# Remodelling a Minibinder Interface on a Lactobacillus Methyltransferase

A single tryptophan stands out on the surface considered here: a broad aromatic side chain on a helix, close to both greasy and charged neighbours. It belongs to a SAM-dependent methyltransferase from Lactobacillus, of which the sequence below may be only one domain. Enzymes of this family transfer methyl groups from S-adenosylmethionine to their substrates. All structures and binding outcomes described here are computed, not measured in a laboratory.

Target sequence: MTQFIEKISALAKEFADPELGRQVQEIKMIDECVSSQRMLLFAPDRLGISDDRFAELTWELPDSQIKDLRVLNNLLNNVRQYLSLEYGIWSLPNMETAQLFKNELGIETALEVMAGNAYWSKALSEAGIQVWATDSLEWSRSSKTGNKTIYAVENIQDKKEVMKYA

Starting binder, 65 residues: MRELLSEGRSYRLWRDDDDDTLELEARPDFQSPLILDAKGGAARARIVQEGWTIKIKVPSARRRR

This is the structural model for those sequences.
């Protein structure tokens, strides 16, 4: 278990809140799936602490615990940045949605734009969709077979640049 | 006017009756736009704020019935 996950777990225990417990377990499951290169079955639920819940949890608490909850909330809101830094991914595909595209919407081909490591492309391909990935804004649809000349994934975001948005 | 067609843990799928399109409401962990091609047509997806909405063109008048 990484230091990021350990810190979130420790901070959440200070507040004995079932929802924080649920979020910790979900983050651990995401971390395990991503680290093992497995697809999530479902999209993650919302992470973070609402303003109303933050006020409830900190009512009559000392400043040190309010600071701890603020740190926890910052970490919860930066799970995607953690994943990009630790594993090089920028999105969290899920098979429920990929199967929806194939089976309910009849999607046959797809193009992932600004794909990074093309994680959605992998999920769509596993659902049986023919997929191309590009790391640019340029794309084309000129025929039924699509544009056979697509840009390769050429740019990888600098990890420092991703952390700026945390 | 929107009609809910399907719902799972990860999404809600709506039909927009006014322009014959489908909207996919997904959780806000998408970061990459997708361009999706249905049989006989093209669809386009883009990230809209903290959510993700896809507009899917329904092919041909036969498909609308």
């Amino acid at each position: 278990m990484t230091q990021f996950i350990e810190k979130i777990s420790a901070l959440a225990k200070e507040f004995a809140d079932p929802e924080l417990g649920r979020q910790v377990q979900e983050i651990k499951m995401i971390d395990e799936c991503v680290s093992s290169q497995r697809m999530l079955l479902f999209a993650p639920d919302r992470l973070g602490i609402s303003d109303d819940r933050f006020a409830e949890l900190t009512w009559e608490l000392p400043d040190s615990q309010i600071k701890d909850l603020r740190v926890l909330n910052n970490l919860l809101n930066n799970v995607r940045q953690y994943l990009s830094l630790e594993y090089g991914i920028w999105s969290l595909p899920n098979m429920e949605t990929a199967q929806l595209f194939k089976n309910e919407l009849g999607i046959e081909t797809a193009l992932e734009v600004m794909a990074g490591n093309a994680y959605w492309s992998k999920a769509l391909s596993e659902a049986g969709i023919q997929v191309w990935a590009t790391d640019s804004l340029e794309w084309s649809r000129s025929s039924k077979t699509g544009n056979k000349t697509i840009y390769a994934v050429e740019n990888i975001q600098d990890k420092k640049e991703v952390m700026k948005y945390a | 006017m929107r009609e809910l067609l399907s719902e799972g843990r990860s999404y809600r799928l709506w039909r927009d009756d006014d322009d014959d399109t489908l909207e996919l409401e997904a959780r806000p962990d998408f970061q990459s736009p997708l361009i999706l091609d249905a049989k006989g047509g093209a669809a386009r997806a883009r990230i809209v704020q903290e959510g993700w909405t896809i507009k899917i063109k329904v092919p041909s008048a036969r498909r609308r019935r």

The tryptophan is the target's W120. Around it, target helices present L100, F101 and L105, a nonpolar patch bordered by the acids E96 and E104. Beside them runs a target strand, E108 to E112, whose backbone can pair with a strand from a partner. A loop carrying D45 and R46 adds charge at the rim.

In the starting model, the binder meets these features with separate elements. Its strand 4, around I35 and D37, pairs with the target strand. Its Y11, L13, L24 and L36 cover the nonpolar patch, while F30 rests against W120. Its R9 and S10 sit near E96. Each mutant below is compared with the running best, which at first is this starting design.

## 1. Mutant I35V/D37R

The substitutions I35V and D37R both fall in binder strand 4. The interface of this mutant is likely far worse than that of the running best, which stays unchanged. In the running best, I35 pairs through its backbone with target L111 and covers it with its side chain, while D37 makes backbone hydrogen bonds with E108 and T109. For the mutant, the model settles on no reliable pose, so neither new side chain can be assigned a contact. The loss belongs to the pair, and the contacts do not say which substitution matters more.

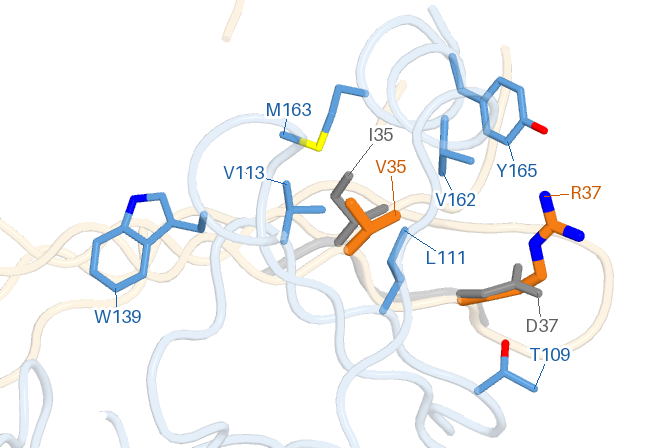
Close-up of I35V and D37R, with the old side chains in gray, the new ones in orange and target residues including T109, L111 and V113 in blue. The close-ups each come from a single predicted structure, whose polar contacts are dashed; only those that persist from model to model count as bonds in the text.

## 2. Mutant S32E/D37F

Here S32E changes a binder loop and D37F the strand that follows it. With both applied, binding to the target is presumably maintained at about the same level, and the running best is kept. S32 originally hydrogen-bonds to E112 and to the backbone of M114; E32 instead lies against W90. The binder shifts, and F37 now pairs through its backbone with L111 and rests on V113, while I35 pairs with V113 instead of L111. Placing an acid at position 32 probably disfavors the old contact with E112, since like charges repel, but the new arrangement appears to compensate overall.

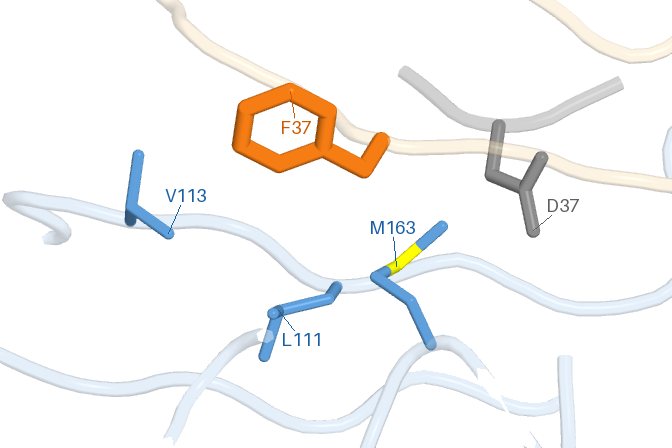
Close-up of D37F, with the old binder laid onto the new pose and target residues L111, V113 and M163 drawn.

## 3. Mutant S10N/I35V/R44F

This mutant combines S10N in a loop, I35V in strand 4 and R44F in strand 5. It is predicted to associate with the target far less readily than the running best, which remains in place. S10 begins with a dense set of contacts, including hydrogen bonds to E96, N94 and the backbone of A43. I35 holds L111, whereas R44 has no steady target contact. No dependable pose emerges for the mutant, so its contacts cannot explain the result or divide it among the three substitutions.

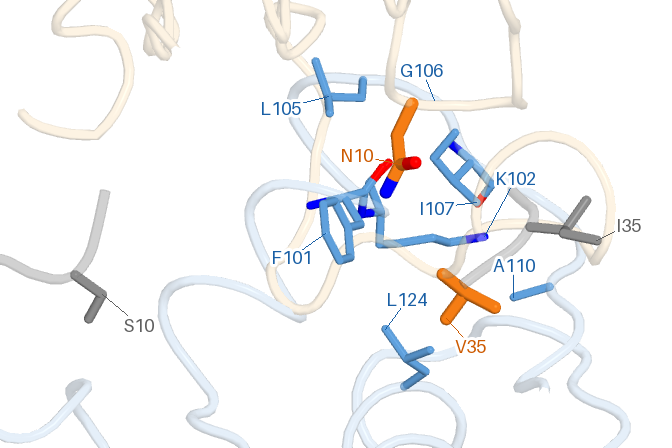
Close-up of S10N and I35V, with the variant laid onto the earlier design's pose and target residues including F101, L105 and I107 drawn.

## 4. Mutant I35A/A42S

I35A shortens a side chain in strand 4, and A42S adds a hydroxyl in strand 5. The interface is likely about equal to that of the running best, and neither substitution is carried forward. I35 pairs with L111 and covers it; A35 makes only light contact with L111, E112 and V113 after the pose shifts. Alanine's smaller nonpolar surface probably accounts for the thinner contact. Position 42 has no steady target contact before or after, and the listed contacts do not show what offsets the loss at position 35.

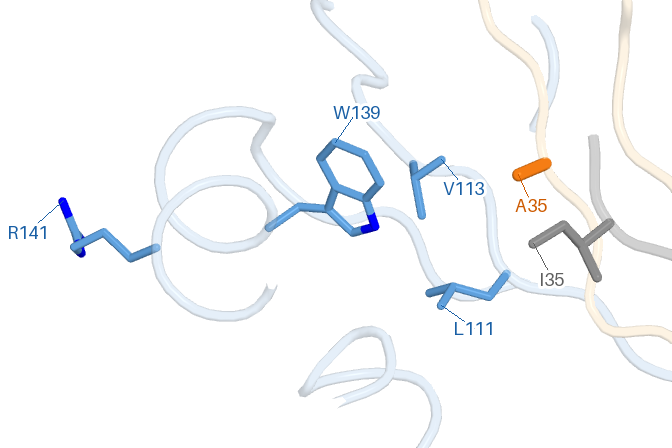
Close-up of I35A, with target residues L111, V113, W139 and R141 drawn.

## 5. Mutant Y11V/D37N

Y11V replaces an aromatic residue in strand 2, and D37N removes a charge in strand 4. With these applied, binding is presumably far weaker, and the running best stands. Y11 lies against E96 and L100, and D37 bonds through its backbone to E108 and T109. The mutant yields no trustworthy pose. Valine offers less surface than tyrosine, which may contribute, but the paired substitutions leave the cause unresolved.

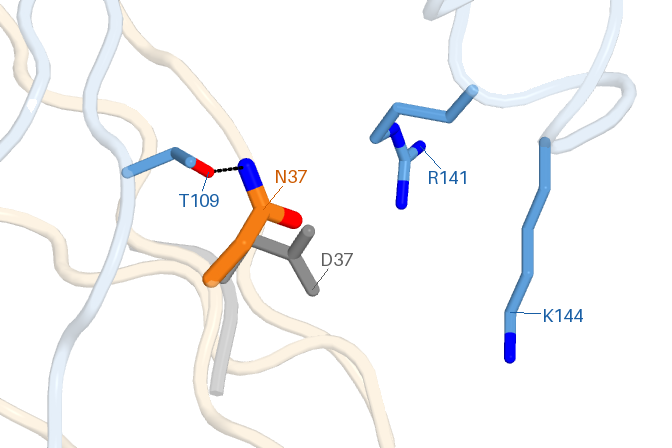
Close-up of D37N, with target residues T109, R141 and K144 drawn.

## 6. Mutant R9K/I35D/A38P

R9K lies in a loop near E96, while I35D and A38P both alter strand 4. The mutant is predicted to associate less readily than the running best, so none of the three is kept. R9 rests on F42 and uses its backbone to bond E96; I35 covers L111; A38 lightly touches L105, G106 and I107. The new model gives no reliable placement for any of them. A charged aspartate is a plausible poor substitute for isoleucine beside nonpolar L111, although the other two changes prevent a firm attribution.

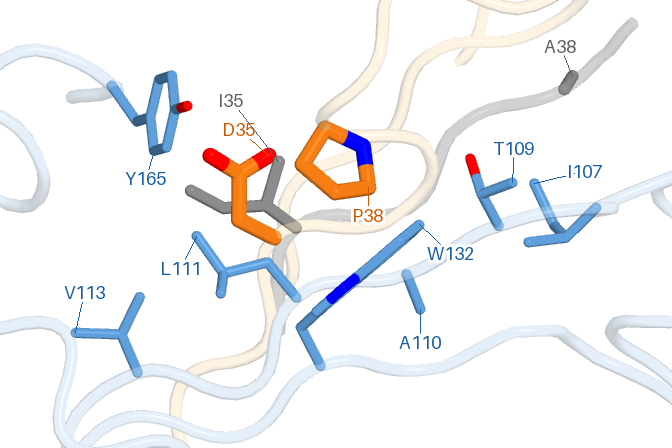
Close-up of I35D and A38P, with target residues including I107, L111 and V113 drawn.

## 7. Mutant D29I/F30R/A42E

D29I and F30R are neighbours in a binder loop, and A42E lies in strand 5. The interface is likely far worse than that of the running best, which is retained. D29 originally makes light contact with P44, R80, S91 and L92; F30 rests on W120; A42 has no steady contact. None of the replacements has a dependable modelled position. The exchange of a nonpolar ring for a charged chain at position 30 could weaken the contact with W120, but the three changes cannot be separated.

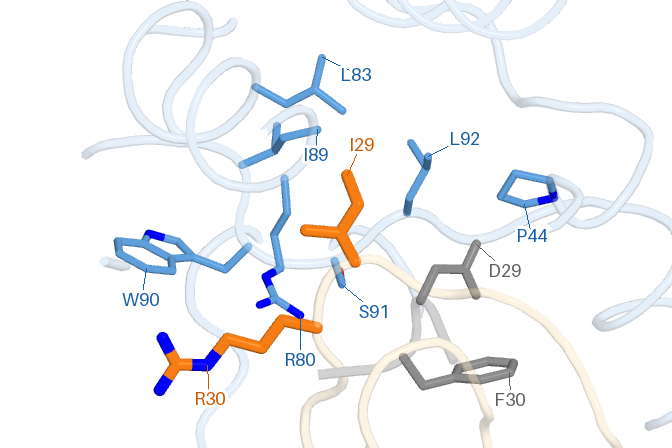
Close-up of D29I and F30R, with target residues including P44, R80 and L92 drawn.

## 8. Mutant G8A/D29L/I35T

G8A is in strand 1, D29L in a loop and I35T in strand 4. With this set applied, binding is presumably maintained at about the same level, and the running best does not change. A8 rests on E96, which G8 only grazes. L29 gains contacts with P44, L47, V79 and L92, as expected of a larger nonpolar side chain. T35 pairs with and covers V113 instead of L111. The pose shifts, however, and S32 loses its hydrogen bond to E112 while P33 loses its contacts with V113, so gains and losses come together.

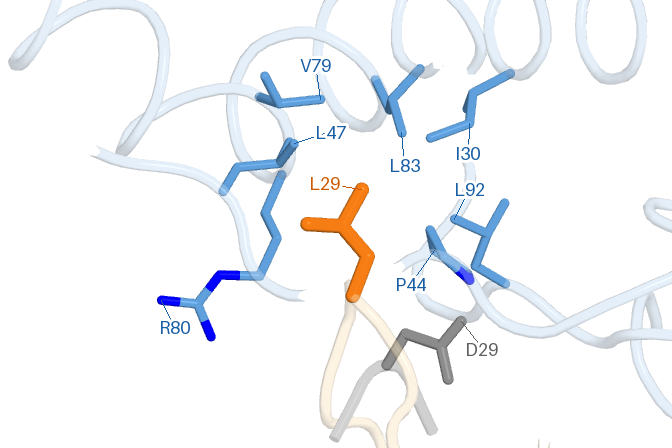
Close-up of D29L, with target residues including P44, L47, V79 and L92 drawn.

## 9. Mutant S10G/G41I

S10G removes a side chain near E96, and G41I adds one in a distant loop. This mutant is predicted to associate far less readily than the running best, which stays as it is. S10 contributes hydrogen bonds to E96, N94 and the backbone of A43, whereas G41 has no steady target contact. Glycine cannot supply the side-chain bonds of serine, a likely part of the loss. Still, there is no reliable pose, and G41I may also contribute.

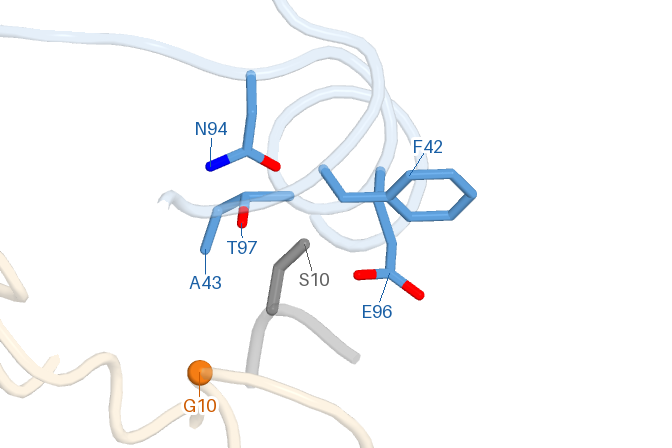
Close-up of S10G, with target residues F42, A43, N94, E96 and T97 drawn.

## 10. Mutant G8N/R9S/F30W

G8N and R9S sit side by side near the E96 edge, and F30W lies in the loop facing W120. The interface is likely worse than that of the running best, and all three substitutions are left behind. N8 rests on A43, and S9 forms hydrogen bonds with the backbone of P44. W30 covers both F101 and W120, where F30 covers W120 alone. Yet the pose shifts, and S10 loses its hydrogen bonds to N94 and the backbone of A43. The larger aromatic contact is therefore not enough, in this combination, to improve the prediction.

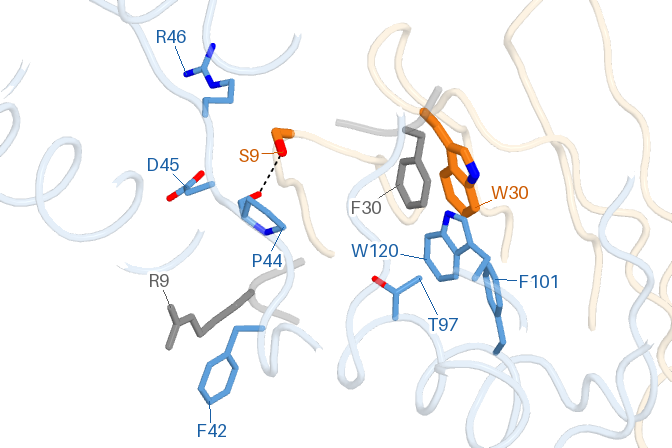
Close-up of R9S and F30W, with target residues including P44, F101 and W120 drawn.

## 11. Mutant I35V/I56V

I35V returns in strand 4, now beside I56V in strand 7. With both applied, binding to the target is presumably enhanced by a large margin; this mutant becomes the running best, and V35 and V56 are carried forward. V35 keeps the backbone pairing and side-chain contact with L111. I56 has no steady target contact, whereas V56 rests on F101 and L105. L13 also gains E104, and L22 and L24 gain L105, while R9 loses its listed contacts with F42 and E96. The added nonpolar contact around L105 is a reasonable explanation, though the two substitutions are not isolated.

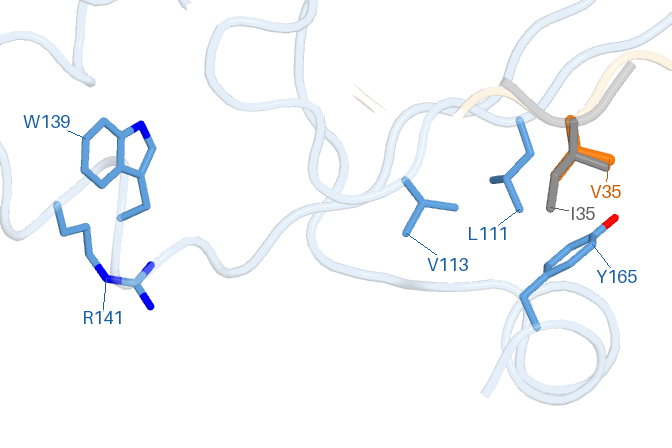
Close-up of I35V, with target residues L111, V113, W139, R141 and Y165 drawn.

## 12. Mutant S10N/D37R

S10N and D37R are applied to the new running best. The mutant is predicted to associate less readily than that design, which is kept. N10 retains the hydrogen bond to E96 and adds contact with A43, and R37 keeps the backbone bonds with E108 and T109. R9 even gains a salt bridge with D45. Against this, L34 no longer rests on W120, L22 loses L105 and A38 loses I107. The direct contacts of the two changed residues do not explain the decline; the lost nonpolar contacts elsewhere may.

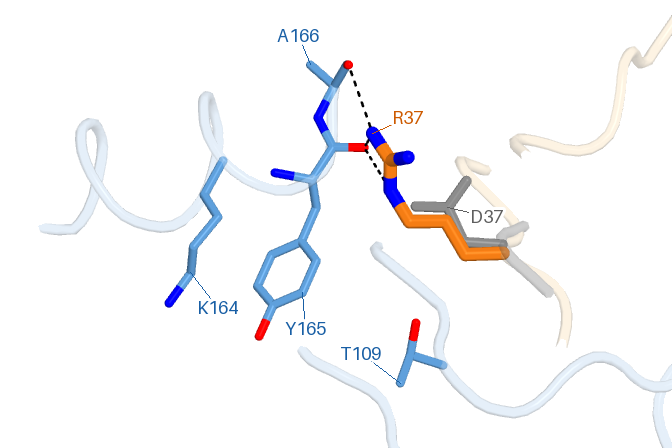
Close-up of D37R, with target residues T109, K164, Y165 and A166 drawn.

## 13. Mutant V35E/A38P

V35E and A38P both alter strand 4. The interface is likely far worse than that of the running best, so neither is retained. E35 preserves the backbone pairing with L111, but its side chain lies against W139 rather than L111. P38 loses the steady contact that A38 makes with I107. The pose also shifts, costing L13 its contact with E104 and L24 its contact with L105. Replacing nonpolar valine with a charged residue probably hurts the fit to L111, but A38P shares the result.

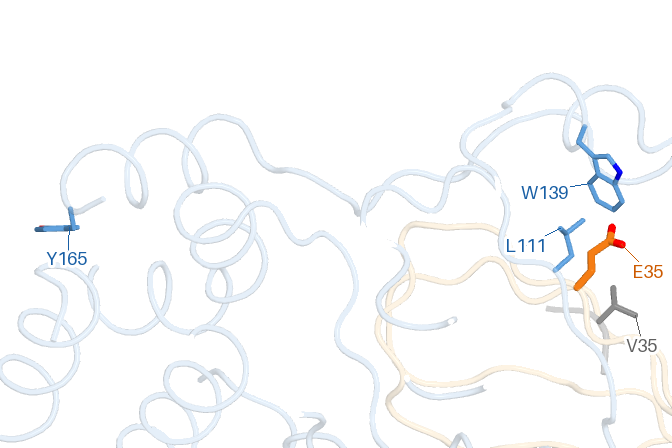
Close-up of V35E, with target residues L111, W139 and Y165 drawn.

## 14. Mutant S10N/R27Y/A38P

S10N and R27Y change two loops, and A38P changes strand 4. With all three applied, binding is presumably reduced by a large margin, and the running best persists. S10 hydrogen-bonds to E96, R27 forms a salt bridge with D45, and A38 rests on I107. The mutant has no reliable pose. Tyrosine lacks the positive charge needed for R27's salt bridge, a plausible cost, but this combination cannot rank the three changes.

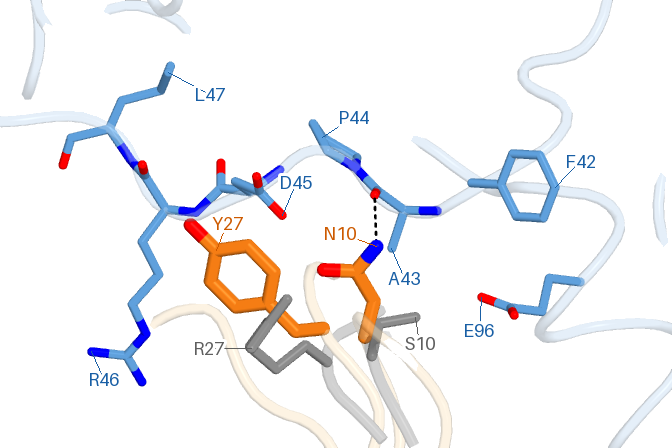
Close-up of S10N and R27Y, with target residues including A43, D45, R46 and E96 drawn.

## 15. Mutant D37R/W52D

D37R sits in strand 4 and W52D in a loop. The mutant is predicted to associate far less readily than the running best, which is unchanged. R37 again keeps the backbone bonds with E108 and T109. W52 rests on R80, while D52 finds no steady target contact. L34 loses W120, A38 loses I107, and the backbone of G40 loses its bond to E108. The missing contact at position 52 may contribute, but D37R is present too.

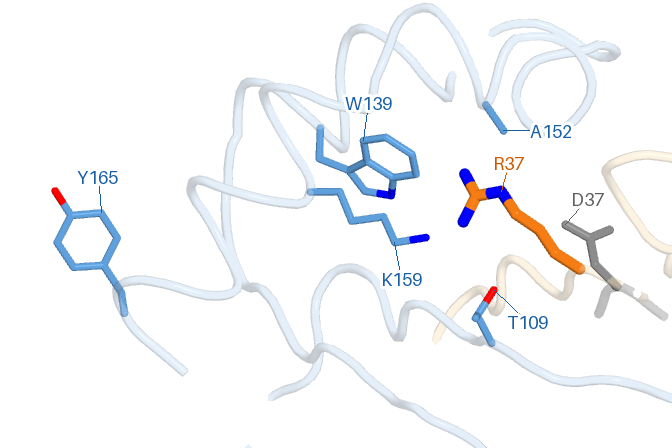
Close-up of D37R, with target residues including T109, W139 and K159 drawn.

## 16. Mutant R9P/S32L/W52D

R9P, S32L and W52D change three loop positions. The interface is likely better than that of the running best; the mutant takes its place, carrying P9, L32 and D52 forward. R9 only grazes F42, and P9 has no steady target contact. S32 gives up its hydrogen bonds to E112 and the backbone of M114, while L32 rests on W120. D52 now forms a salt bridge with R46. The opposite charges at that pair offer one plausible benefit, alongside the nonpolar contact at W120. F30 loses F101 and W120, however, and no single substitution can claim the gain.

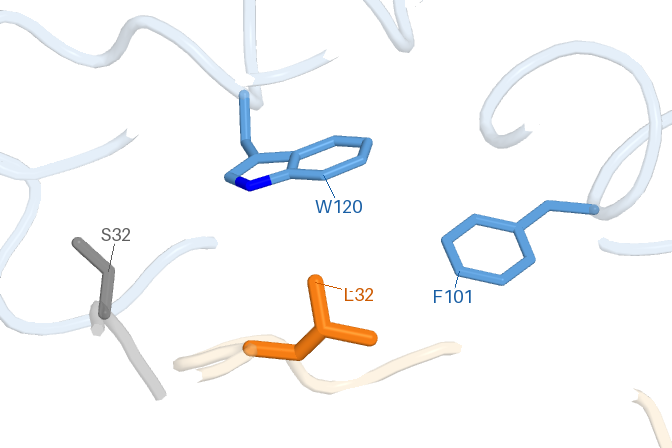
Close-up of S32L, with the old binder laid onto the new pose and target residues F101 and W120 drawn.

## 17. Mutant S10N/R27Y

S10N and R27Y meet the running best again, this time without a third change. With them applied, binding is presumably reduced by a large margin, and S10 and R27 remain. N10 hydrogen-bonds to the backbone of A43 and touches A43 and D45, but the bond to E96 is gone. R27's salt bridge with D45 disappears, leaving Y27 in slight contact with R46. P28 also loses N94 and T97. Loss of the charge pair with D45 is a likely factor, though S10N changes at the same time.

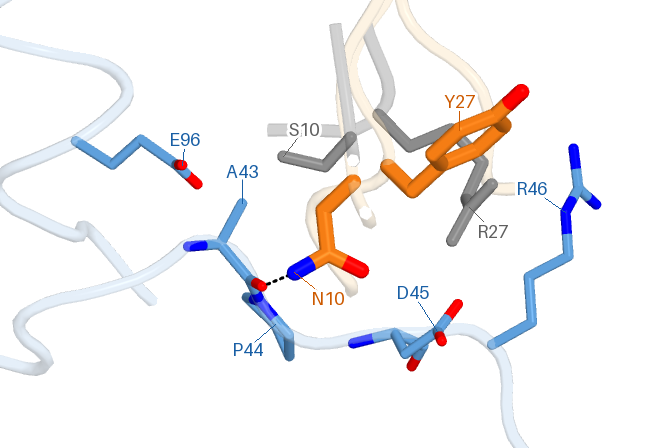
Close-up of S10N and R27Y, with target residues A43, P44, D45, R46 and E96 drawn.

## 18. Mutant R27Y/S60N

R27Y now accompanies S60N, a loop substitution. The interface is likely worse than that of the running best, which is kept. Y27 still rests on R46 but cannot replace R27's salt bridge with D45. P28 loses its backbone bond to N94 and its contact with T97, and D29 loses L92. Position 60 has no steady target contact in either version. The missing positive charge at position 27 is therefore the more visible explanation, though not an isolated one.

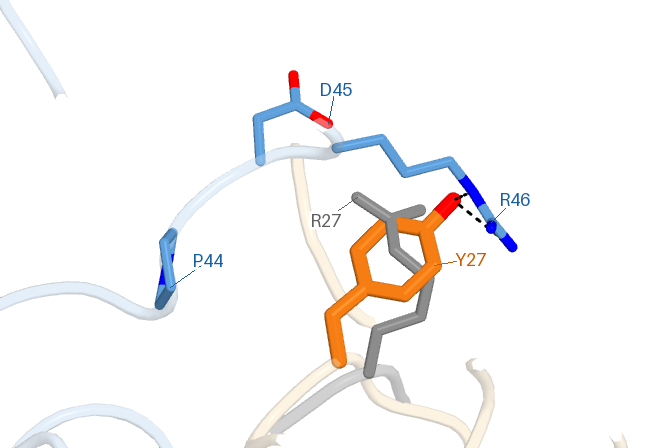
Close-up of R27Y, with target residues P44, D45 and R46 drawn.

## The Final Design

The overall best is the mutant from section 16. It differs from the starting design by R9P, S32L, I35V, W52D and I56V, and is predicted to bind far better than that design.

Final binder: MRELLSEGPSYRLWRDDDDDTLELEARPDFQLPLVLDAKGGAARARIVQEGDTIKVKVPSARRRR

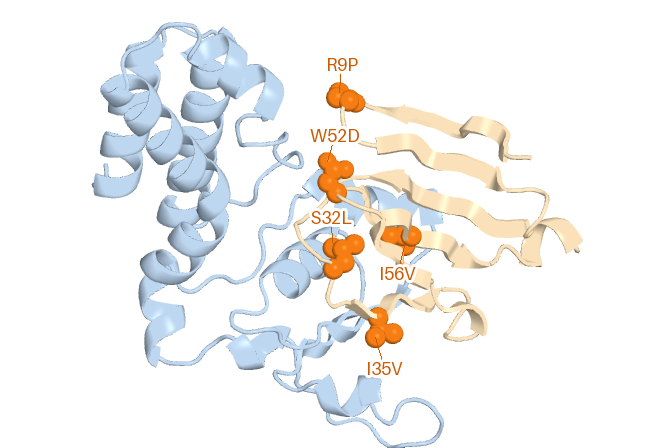
The whole final complex, with the target in pale blue, the binder in pale orange and the side chains that differ from the start shown as orange spheres.

## What This Target Wants from a Binder

The predictions favor a binder strand that pairs with the target's edge from E108 to V113. Binder positions 33, 35 and 37 carry that pairing. Position 35 favors a modest nonpolar side chain against L111: valine belongs to the final design, although it also appears in two failed combinations. Alanine and threonine roughly hold level in their combinations, while both acidic replacements fall behind, each alongside A38P. That proline is best avoided, since it appears only in losing mutants, though never alone. At position 37, aspartate is the safest choice: arginine and asparagine accompany losses, while phenylalanine holds level in a shifted pose.

The patch formed by L100, F101, L105 and I107 calls for nonpolar side chains, supplied in the final model by Y11, L13, L24, L36 and V56. Nearby, L32, L34 and P28 rest on W120.

At the rim, charge should be matched. R27 faces D45, D52 faces R46 and D29 faces R80. R27Y loses in every combination tried, so a positive charge at position 27 appears valuable. W52D is less certain, with one poor and one favorable combination, and the salt bridge appears only in the latter. Serine at position 10, bonded to E96, is also favored: asparagine and glycine there occur only in losing mutants, always with other changes. A sound next design would preserve these features and change the uncertain positions one at a time.